An antibody Fv against a methyltransferase DNA-binding domain

The surface our antibody covers is a patch of short helices and connecting loops, with acidic, basic and greasy side chains around a glycine-rich stretch of exposed backbone. It belongs to an Actinomycetes protein containing a methylated-DNA-[protein]-cysteine S-methyltransferase DNA-binding domain.

Here is the target: MASNDDYAESVLSVVERIPPGRVMTYGAIAEYLGAGGPRQVGSVMSHYGGPVPWHRVVNASGRVVPGHEQEALRRLREEGTPLRGDRVNLREALWWPDESDR

And here is the starting antibody: VH: QVQLVQSGAEVKKPGASVKVSCKAFGYTFTSHEIHWVRQAPGQGLEWVGWITPINGITNYAQKFQGRVTMTRDTSISTAYMELSRLRSDDTAVYYCARFNESHSALDIWGQGTMVTVSS VL: DIQMTQSPSSVSASVGDRVTIACRASESVDENLNWYQQRPGKAPQLLIYAADGLESGVPSRFSGSGSGTDFTLTINSLQPEDFATYYCQQHDDTPRTFGGGTKLEIK

Structure prediction before any mutation:
Amino acid sequence: MASNDDYAESVLSVVERIPPGRVMTYGAIAEYLGAGGPRQVGSVMSHYGGPVPWHRVVNASGRVVPGHEQEALRRLREEGTPLRGDRVNLREALWWPDESDR
Amino acid sequence: QVQLVQSGAEVKKPGASVKVSCKAFGYTFTSHEIHWVRQAPGQGLEWVGWITPINGITNYAQKFQGRVTMTRDTSISTAYMELSRLRSDDTAVYYCARFNESHSALDIWGQGTMVTVSS
Amino acid sequence: DIQMTQSPSSVSASVGDRVTIACRASESVDENLNWYQQRPGKAPQLLIYAADGLESGVPSRFSGSGSGTDFTLTINSLQPEDFATYYCQQHDDTPRTFGGGTKLEIK
């Protein structure tokens, strides 16, 4: 089993690979890694997410990280991310890594 | 047509193992996780675990750890759940379900596989 | 583990009625809560995702609300096909856990 540090590195590694104009949900990251859920992924992002494209991680409703909404939406708009109002259009923007992207 | 089709009903004795299959149709199998959920007769739903088909990584509920094995064969778009050292309280319908990443929810469910454990 | 408590465990109602089903989490799950419908002898079907999102193809008489620990599923103008068992499920943490279910019966 991965340690807490290993889990955090795994989360950040996935987030680093999200292309501009695309997003993943917290739940999708956990499901891809086979461990945790939005709670654990959110905790990693809160503590260690500064140097990765944190604005490209959204919740299941397409909402950006609480407390940083204006900055996150500004970056997403600059990257051409499909939006519906203040939410990401997940149908259009959702990204899924494959093994070749690791 | 998007669907999950499961293997047929099984009758087993205590101490045996059962392997249930779940074949995916109409979507890219490796793009969606497969969860397993069971339901004892007249009871509610109980989460067993999930498998991530692209890499084979699994997560099991603690009560099944050591008895359950989830695998997949991506060449035939099929997931499997094997439960060993069966006992009578493992009698249940076992469902596979697809995880929808955009909604973070189980959007497509198999028809269920009845596993009966009796002496 | 996060415990999910549904109430009531069963309810009798007539076609055309409005029904409300409650789900309470033992700790906050934010909006990471889904609702499933299970008709007798059938697999569950997704109704509501992310606490209040209506799944494609689900009639608009269904709605969800809540966040944190307290959630509600509401069915307006009950139809014959709505007599089923309803489950909430949290996906905020592992293990994923379901509520005990609410059986909706015809009066």
């Amino acid at each position: 089993m991965a340690s807490n540090d290993d889990y955090a590195e795994s989360v950040l590694s996935v987030v680093e690979r999200i292309p501009p104009g695309r997003v993943m949900t917290y739940g999708a990251i956990a499901e891809y890694l086979g461990a945790g859920g939005p709670r654990q992924v959110g905790s990693v992002m809160s503590h260690y997410g500064g140097p990765v494209p944190w604005h490209r991680v959204v919740n299941a409703s397409g909402r950006v990280v609480p407390g940083h909404e204006q900055e996150a939406l500004r970056r997403l708009r600059e990257e051409g991310t499909p939006l519906r109002g203040d939410r990401v259009n997940l149908r259009e923007a959702l990204w899924w890594p494959d093994e070749s992207d690791r | 047509q998007v669907q999950l089709v499961q293997s047929g009903a099984e009758v087993k004795k205590p101490g045996a193992s059962v392997k249930v299959s779940c074949k995916a149709f109409g979507y890219t199998f490796t793009s969606h996780e497969i969860h397993w959920v069971r339901q004892a007769p007249g009871q509610g739903l109980e989460w067993v675990g999930w498998i991530t088909p692209i890499n084979g990584i699994t997560n099991y509920a603690q009560k099944f750890q050591g008895r359950v094995t989830m695998t997949r064969d991506t060449s035939i778009s099929t997931a499997y759940m094997e439960l060993s050292r069966l006992r009578s309280d493992d009698t249940a319908v076992y469902y596979c379900a697809r995880f929808n990443e955009s909604h973070s929810a189980l959007d497509i469910w198999g028809q269920g596989t009845m596993v009966t454990v009796s002496s | 583990d996060i415990q999910m408590t549904q109430s009531p465990s069963s309810v009798s109602a007539s076609v055309g009625d409005r029904v409300t089903i409650a789900c309470r989490a033992s700790e906050s799950v934010d909006e990471n809560l889904n609702w499933y419908q299970q008709r007798p002898g059938k697999a569950p079907q997704l109704l509501i995702y992310a606490a209040d999102g209506l799944e494609s193809g689900v009639p608009s008489r269904f709605s969800g609300s809540g966040s944190g620990t307290d959630f509600t599923l509401t069915i307006n103008s009950l139809q014959p096909e709505d007599f089923a068992t309803y489950y909430c499920q949290q996906h905020d943490d592992t293990p994923r856990t379901f509520g005990g279910g609410t059986k909706l019966e015809i009066k």

Every structure and binding outcome here is computed, and none is measured. Antibody residues are marked HC or LC, for heavy or light chain, and unmarked residues are the target's. Numbering runs sequentially along each chain.

We begin with HC Glu101 to Pro, in the third heavy loop, where the glutamate rests against target Ala28 and Trp96. Introduced into the starting design, this swap produces a large gain in predicted binding, and it becomes the running best. The proline lies against Leu94 and Trp96, and its backbone hydrogen-bonds to Thr25. A compact, uncharged ring probably suits this greasy patch better than a carboxylate.

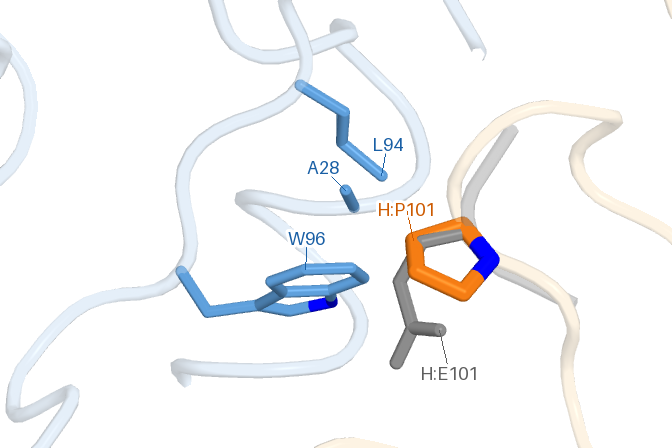
HC Glu101 (gray) to Pro (orange), with target Ala28, Leu94 and Trp96 in blue. Dashes in these pictures mark polar contacts in a single prediction; the description keeps to bonds found in a majority of the models.

Next we pair HC Asn59 to His with HC Phe99 to Arg. The asparagine hydrogen-bonds to the backbone of target Gly34, and the phenylalanine leans on Glu31. The binder bearing both is predicted to underperform the running best badly. No reliable pose emerges, so we cannot blame either swap in particular.

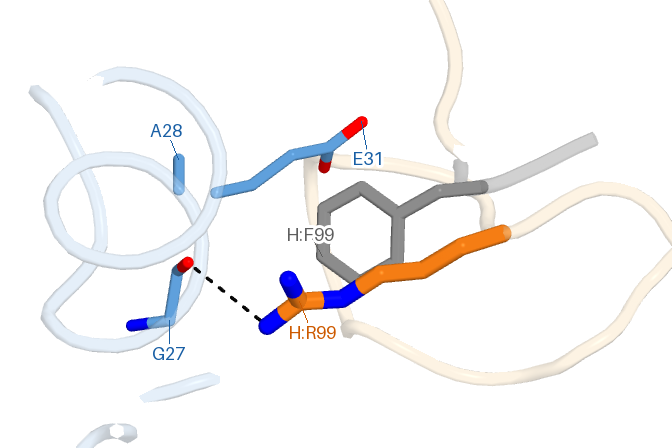
HC Phe99 to Arg, with target Gly27, Ala28 and Glu31.

Now take LC Asn32 to Asp, in the first light loop, against target Pro38. With this swap, affinity will probably decrease. The Pro38 contact survives and new contacts appear elsewhere, so the contacts don't explain the loss.

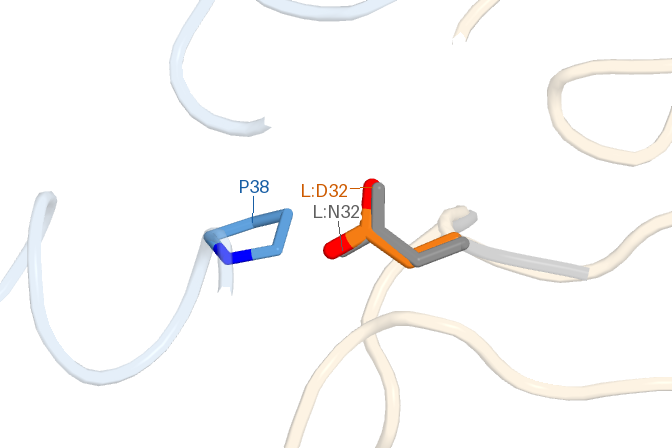
LC Asn32 to Asp, with target Pro38.

Another variant combines HC Glu33 to Met with HC Asn59 to Trp. The glutamate sits against target Glu31 and hydrogen-bonds to the Tyr32 backbone, while the asparagine holds the Gly34 backbone. Introduced into the running best, the pair produces a large loss in modelled binding. The complex cannot be placed with confidence. Crowding by the tryptophan is possible, but neither swap is isolated.

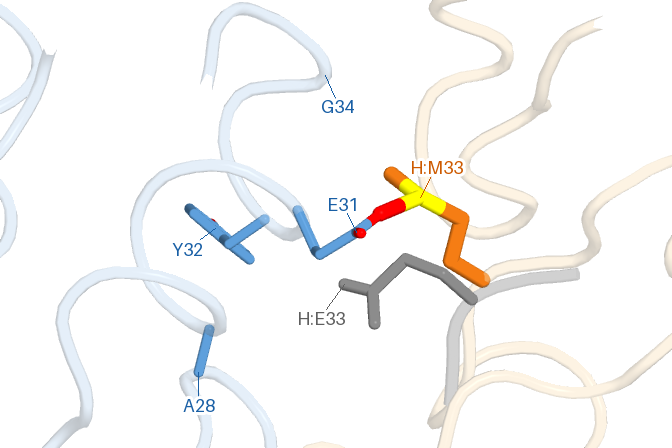
HC Glu33 to Met, with target Ala28, Glu31, Tyr32 and Gly34.

Consider HC Trp50 to Phe with LC Asn32 to Tyr. The tryptophan covers target Glu31, Gly34 and Ala35 and hydrogen-bonds to the Glu31 backbone, and the asparagine touches Pro38. This binder is predicted to fall far short of the running best, with no dependable pose. Phenylalanine lacks the indole's hydrogen-bond donor and tyrosine needs more room than asparagine, so either could be responsible.

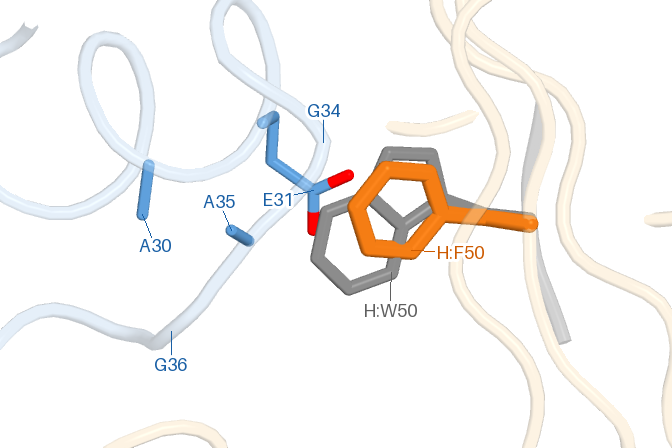
HC Trp50 to Phe, with target Glu31, Gly34 and Ala35.

We turn to HC Asn59 to Tyr with HC Ser102 to Met, whose original side chains meet the target's Gly34 backbone and Leu90, respectively. With these swaps, affinity will probably drop sharply. The methionine reaches Leu90 and Arg91, but the tyrosine finds no lasting partner, and HC Glu33 and HC Trp50 lose their bonds to the target backbone. Every variant with a ring at HC position 59 fares badly, which suggests a tight site, although each carries a second swap.

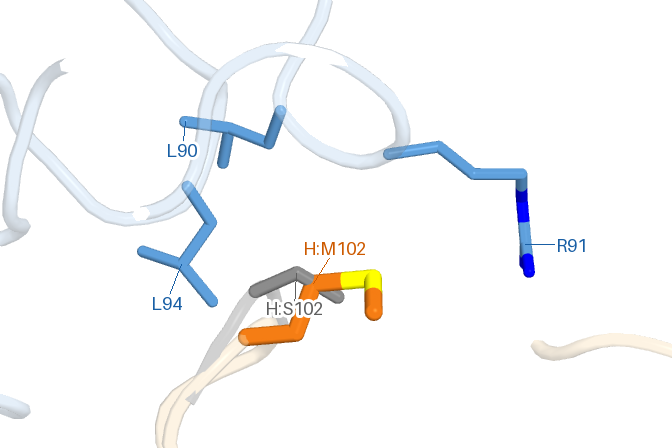
HC Ser102 to Met, with target Leu90, Arg91 and Leu94.

In the third light loop comes LC Arg96 to Tyr. The arginine forms a salt bridge with target Glu31 and a hydrogen bond to the Gly36 backbone. Placed in the running best, the swap produces a large loss in computed binding. The pose becomes uncertain, plausibly because tyrosine cannot offset the charge of Glu31 with acidic HC Glu33 so close.

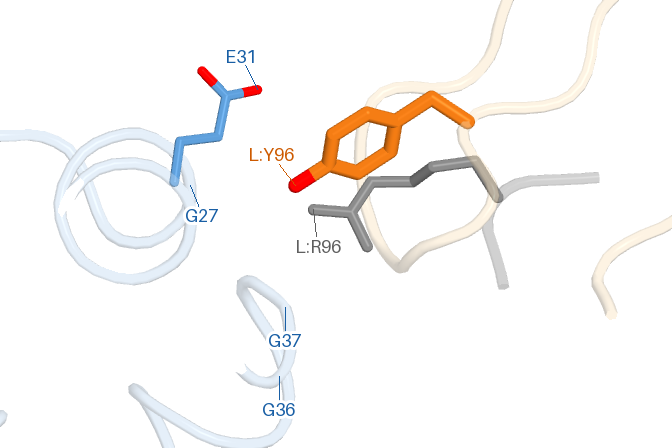
LC Arg96 to Tyr, with target Glu31, Gly36 and Gly37.

In the same loop we have LC Asp93 to Leu. The aspartate makes a salt bridge with target Arg39 and a hydrogen bond to Gln40. The binder bearing leucine is expected to underperform the running best by a wide margin. Leucine still touches both residues but makes neither polar bond, so filling the space is apparently not enough.

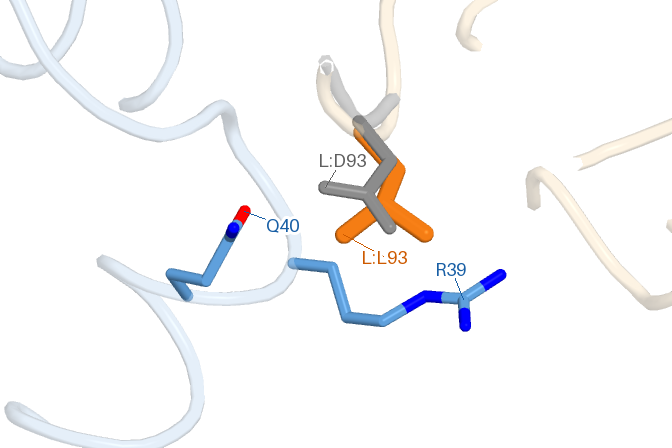
LC Asp93 to Leu, with target Arg39 and Gln40.

What about HC Ile54 to Pro, where the second heavy loop rests on target Tyr32? In that event, affinity will probably decrease. The proline keeps no consistent contact, perhaps because its ring has less reach or reshapes the loop.

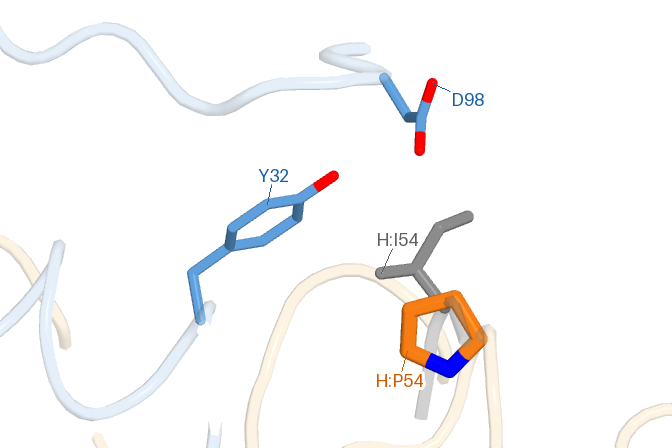
HC Ile54 to Pro, with target Tyr32 and Asp98.

In the first heavy loop, HC Ser31 to Gly removes a side chain that only grazes target Trp96. Introduced into the running best, it produces no net change in predicted binding and is not kept. Glycine grazes Trp96 too, suggesting that the serine adds little.

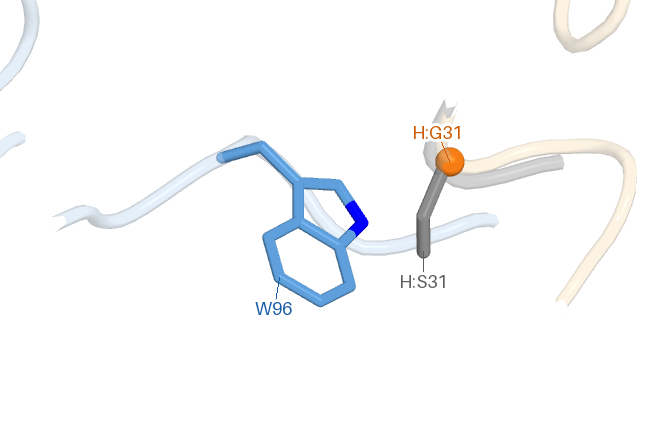
HC Ser31 to Gly, with target Trp96.

Now we combine HC Ser31 to Lys with HC Ile57 to Asn. The serine brushes target Trp96, and the isoleucine lies on Gly34. This binder is predicted to outperform the running best, and both swaps go forward. The lysine settles against Trp96, while the asparagine meets Leu33 and hydrogen-bonds to its backbone. Nearby, HC Thr30 and HC Asn55 gain hydrogen bonds, though HC Pro101 slips off Trp96. A long side chain on an indole and an amide beside exposed backbone could both help, and we cannot divide the credit.

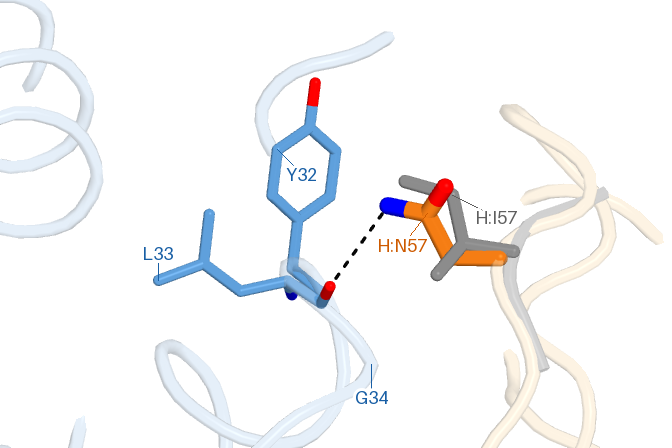
HC Ile57 to Asn, with target Tyr32, Leu33 and Gly34.

The next variant carries HC Thr52 to Asn and HC Phe99 to Ser. The threonine hydrogen-bonds to the target's Glu31 backbone and touches Tyr32, while the phenylalanine presses on Glu31. Given both swaps, affinity will probably fall. The asparagine bonds to the Tyr32 backbone instead, the serine bonds to Glu31, and HC Glu33 and HC Ile54 lose their holds on Tyr32. The fit around that tyrosine may be what suffers.

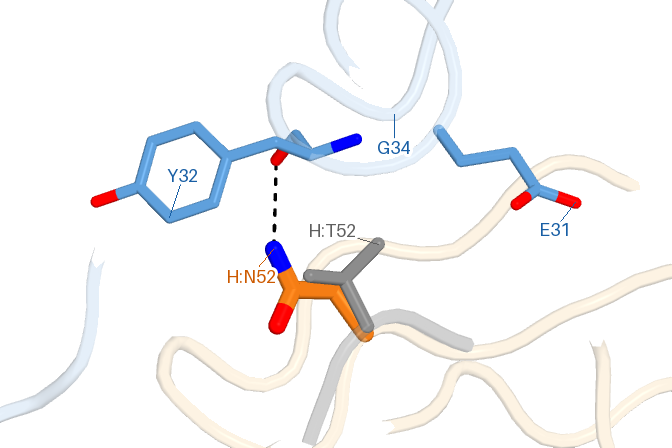
HC Thr52 to Asn, with target Glu31, Tyr32 and Gly34.

Here is HC Phe99 to Ser alone, again taking the ring off target Glu31. In the running best, it produces no net change in modelled binding, and phenylalanine stays. The serine hydrogen-bonds to Glu31 and HC Pro101 gains contacts, but LC Arg96 loses its salt bridge, so the effects may cancel. That points to HC Thr52 to Asn as the likely cost in the previous pair.

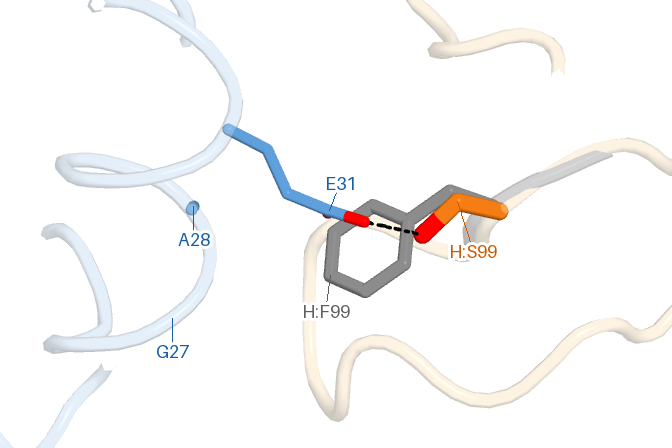
HC Phe99 to Ser, with target Gly27, Ala28 and Glu31.

Now consider HC Glu33 to Ala. At this stage the glutamate touches target Glu31 and Trp96 and bonds to the Tyr32 backbone. The binder bearing alanine outperforms the running best in the predictions and takes its place. Alanine only skims Glu31 and Trp96, while the third heavy loop picks up contacts with Ala28, Leu94 and Trp96. Relieving the repulsion between neighbouring carboxylates probably outweighs the lost hydrogen bond.

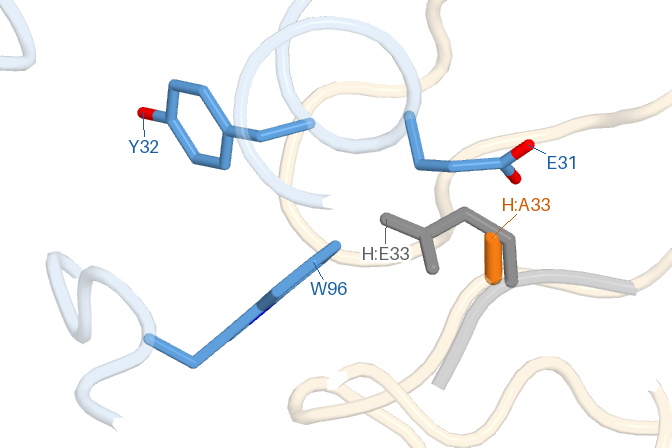
HC Glu33 to Ala, with target Glu31, Tyr32 and Trp96.

Next, HC Ser102 to Gly comes with LC Ala50 to Gly. The serine bonds to the target's Leu90 backbone and touches Leu90 and Leu94, and the alanine meets Ala60. With both swaps, affinity will probably stay put, and neither is kept. The glycines make only glancing contact. Hydrogen bonds to Thr25, Asn59 and Ser61 disappear, but LC Asp92 engages Arg39 more fully, which may compensate.

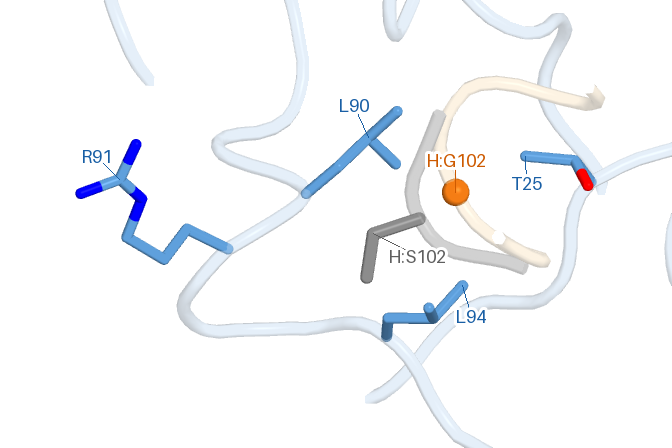
HC Ser102 to Gly, with target Thr25, Leu90 and Leu94.

Then there is HC Ala33 to His, where the methyl group lightly touches target Glu31 and Trp96. Introduced into the running best, it produces a large loss in predicted binding. There is no trustworthy pose to inspect, but a rigid ring is probably too bulky for this spot.

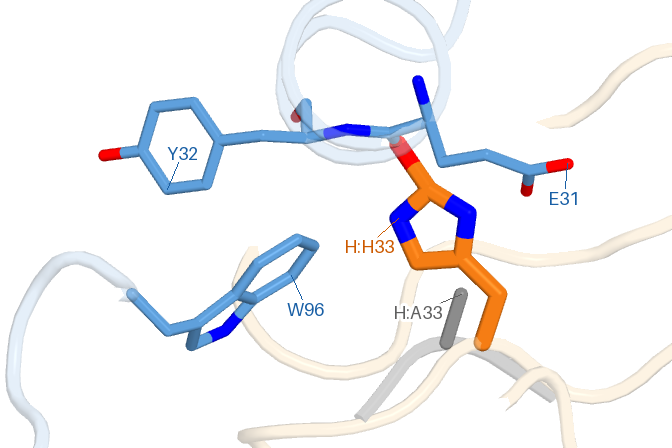
HC Ala33 to His, with target Glu31, Tyr32 and Trp96.

In the second light loop, LC Ser56 to Thr changes a residue with no regular target contact. This binder is expected to perform like the running best, so serine stays. The threonine just reaches Arg91, presumably too far out on the rim to matter.

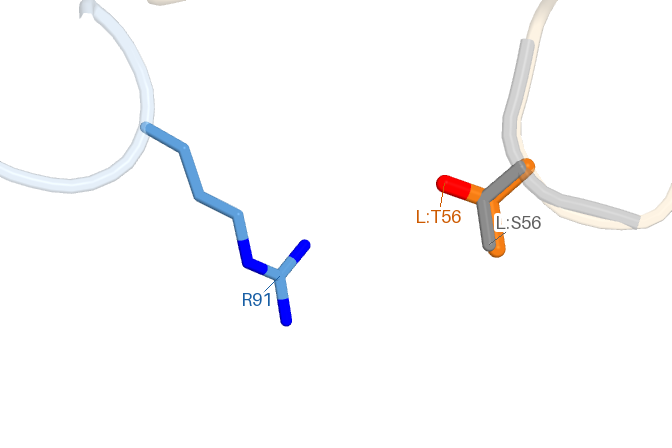
LC Ser56 to Thr, with target Arg91.

The best design of the series carries HC Ser31 to Lys, HC Glu33 to Ala, HC Ile57 to Asn and HC Glu101 to Pro. Its predicted binding is far better than the start's, and its interface is modelled with confidence.

Here is its sequence: VH: QVQLVQSGAEVKKPGASVKVSCKAFGYTFTKHAIHWVRQAPGQGLEWVGWITPINGNTNYAQKFQGRVTMTRDTSISTAYMELSRLRSDDTAVYYCARFNPSHSALDIWGQGTMVTVSS VL: DIQMTQSPSSVSASVGDRVTIACRASESVDENLNWYQQRPGKAPQLLIYAADGLESGVPSRFSGSGSGTDFTLTINSLQPEDFATYYCQQHDDTPRTFGGGTKLEIK

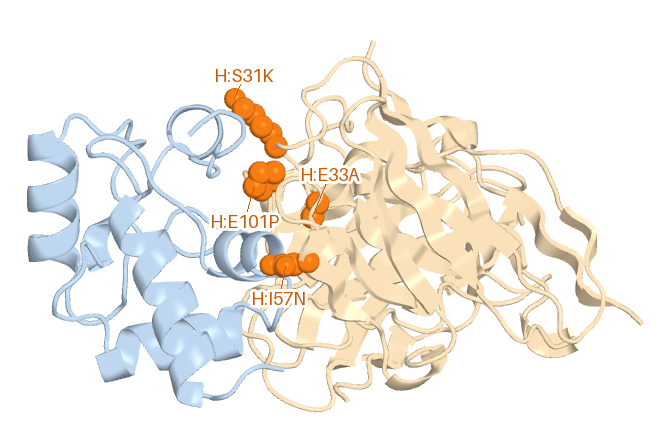
The whole final complex, with the target pale blue, the binder pale orange and the side chains that differ from the start as orange spheres.

So what does this target want? Around its Glu31, the predictions favor small, uncharged HC Ala33, alongside positive LC Arg96 and hydrogen bonds from HC His35, HC Trp50 and HC Thr52. HC position 99 accepts phenylalanine or serine. At target Leu94 and Trp96 they favor nonpolar HC Pro101, the largest gain of the series, and at Arg39 they favor an acid, LC Asp93, with LC Glu27 and LC Asp92 also forming salt bridges. Along target Tyr32 through Gly34, the favored design offers hydrophobic HC Ile54 and the small amides HC Asn55, HC Asn57 and HC Asn59, although the gain with HC Asn57 is seen only together with HC Lys31.

The predictions argue against an acid or a bulky ring at HC position 33, proline at HC position 54, aspartate at LC position 32, and giving up the charged side chains of LC Asp93 or LC Arg96. Less certainly, because those swaps come in pairs, they also argue against rings at HC position 59 and against replacing HC Trp50 or HC Thr52.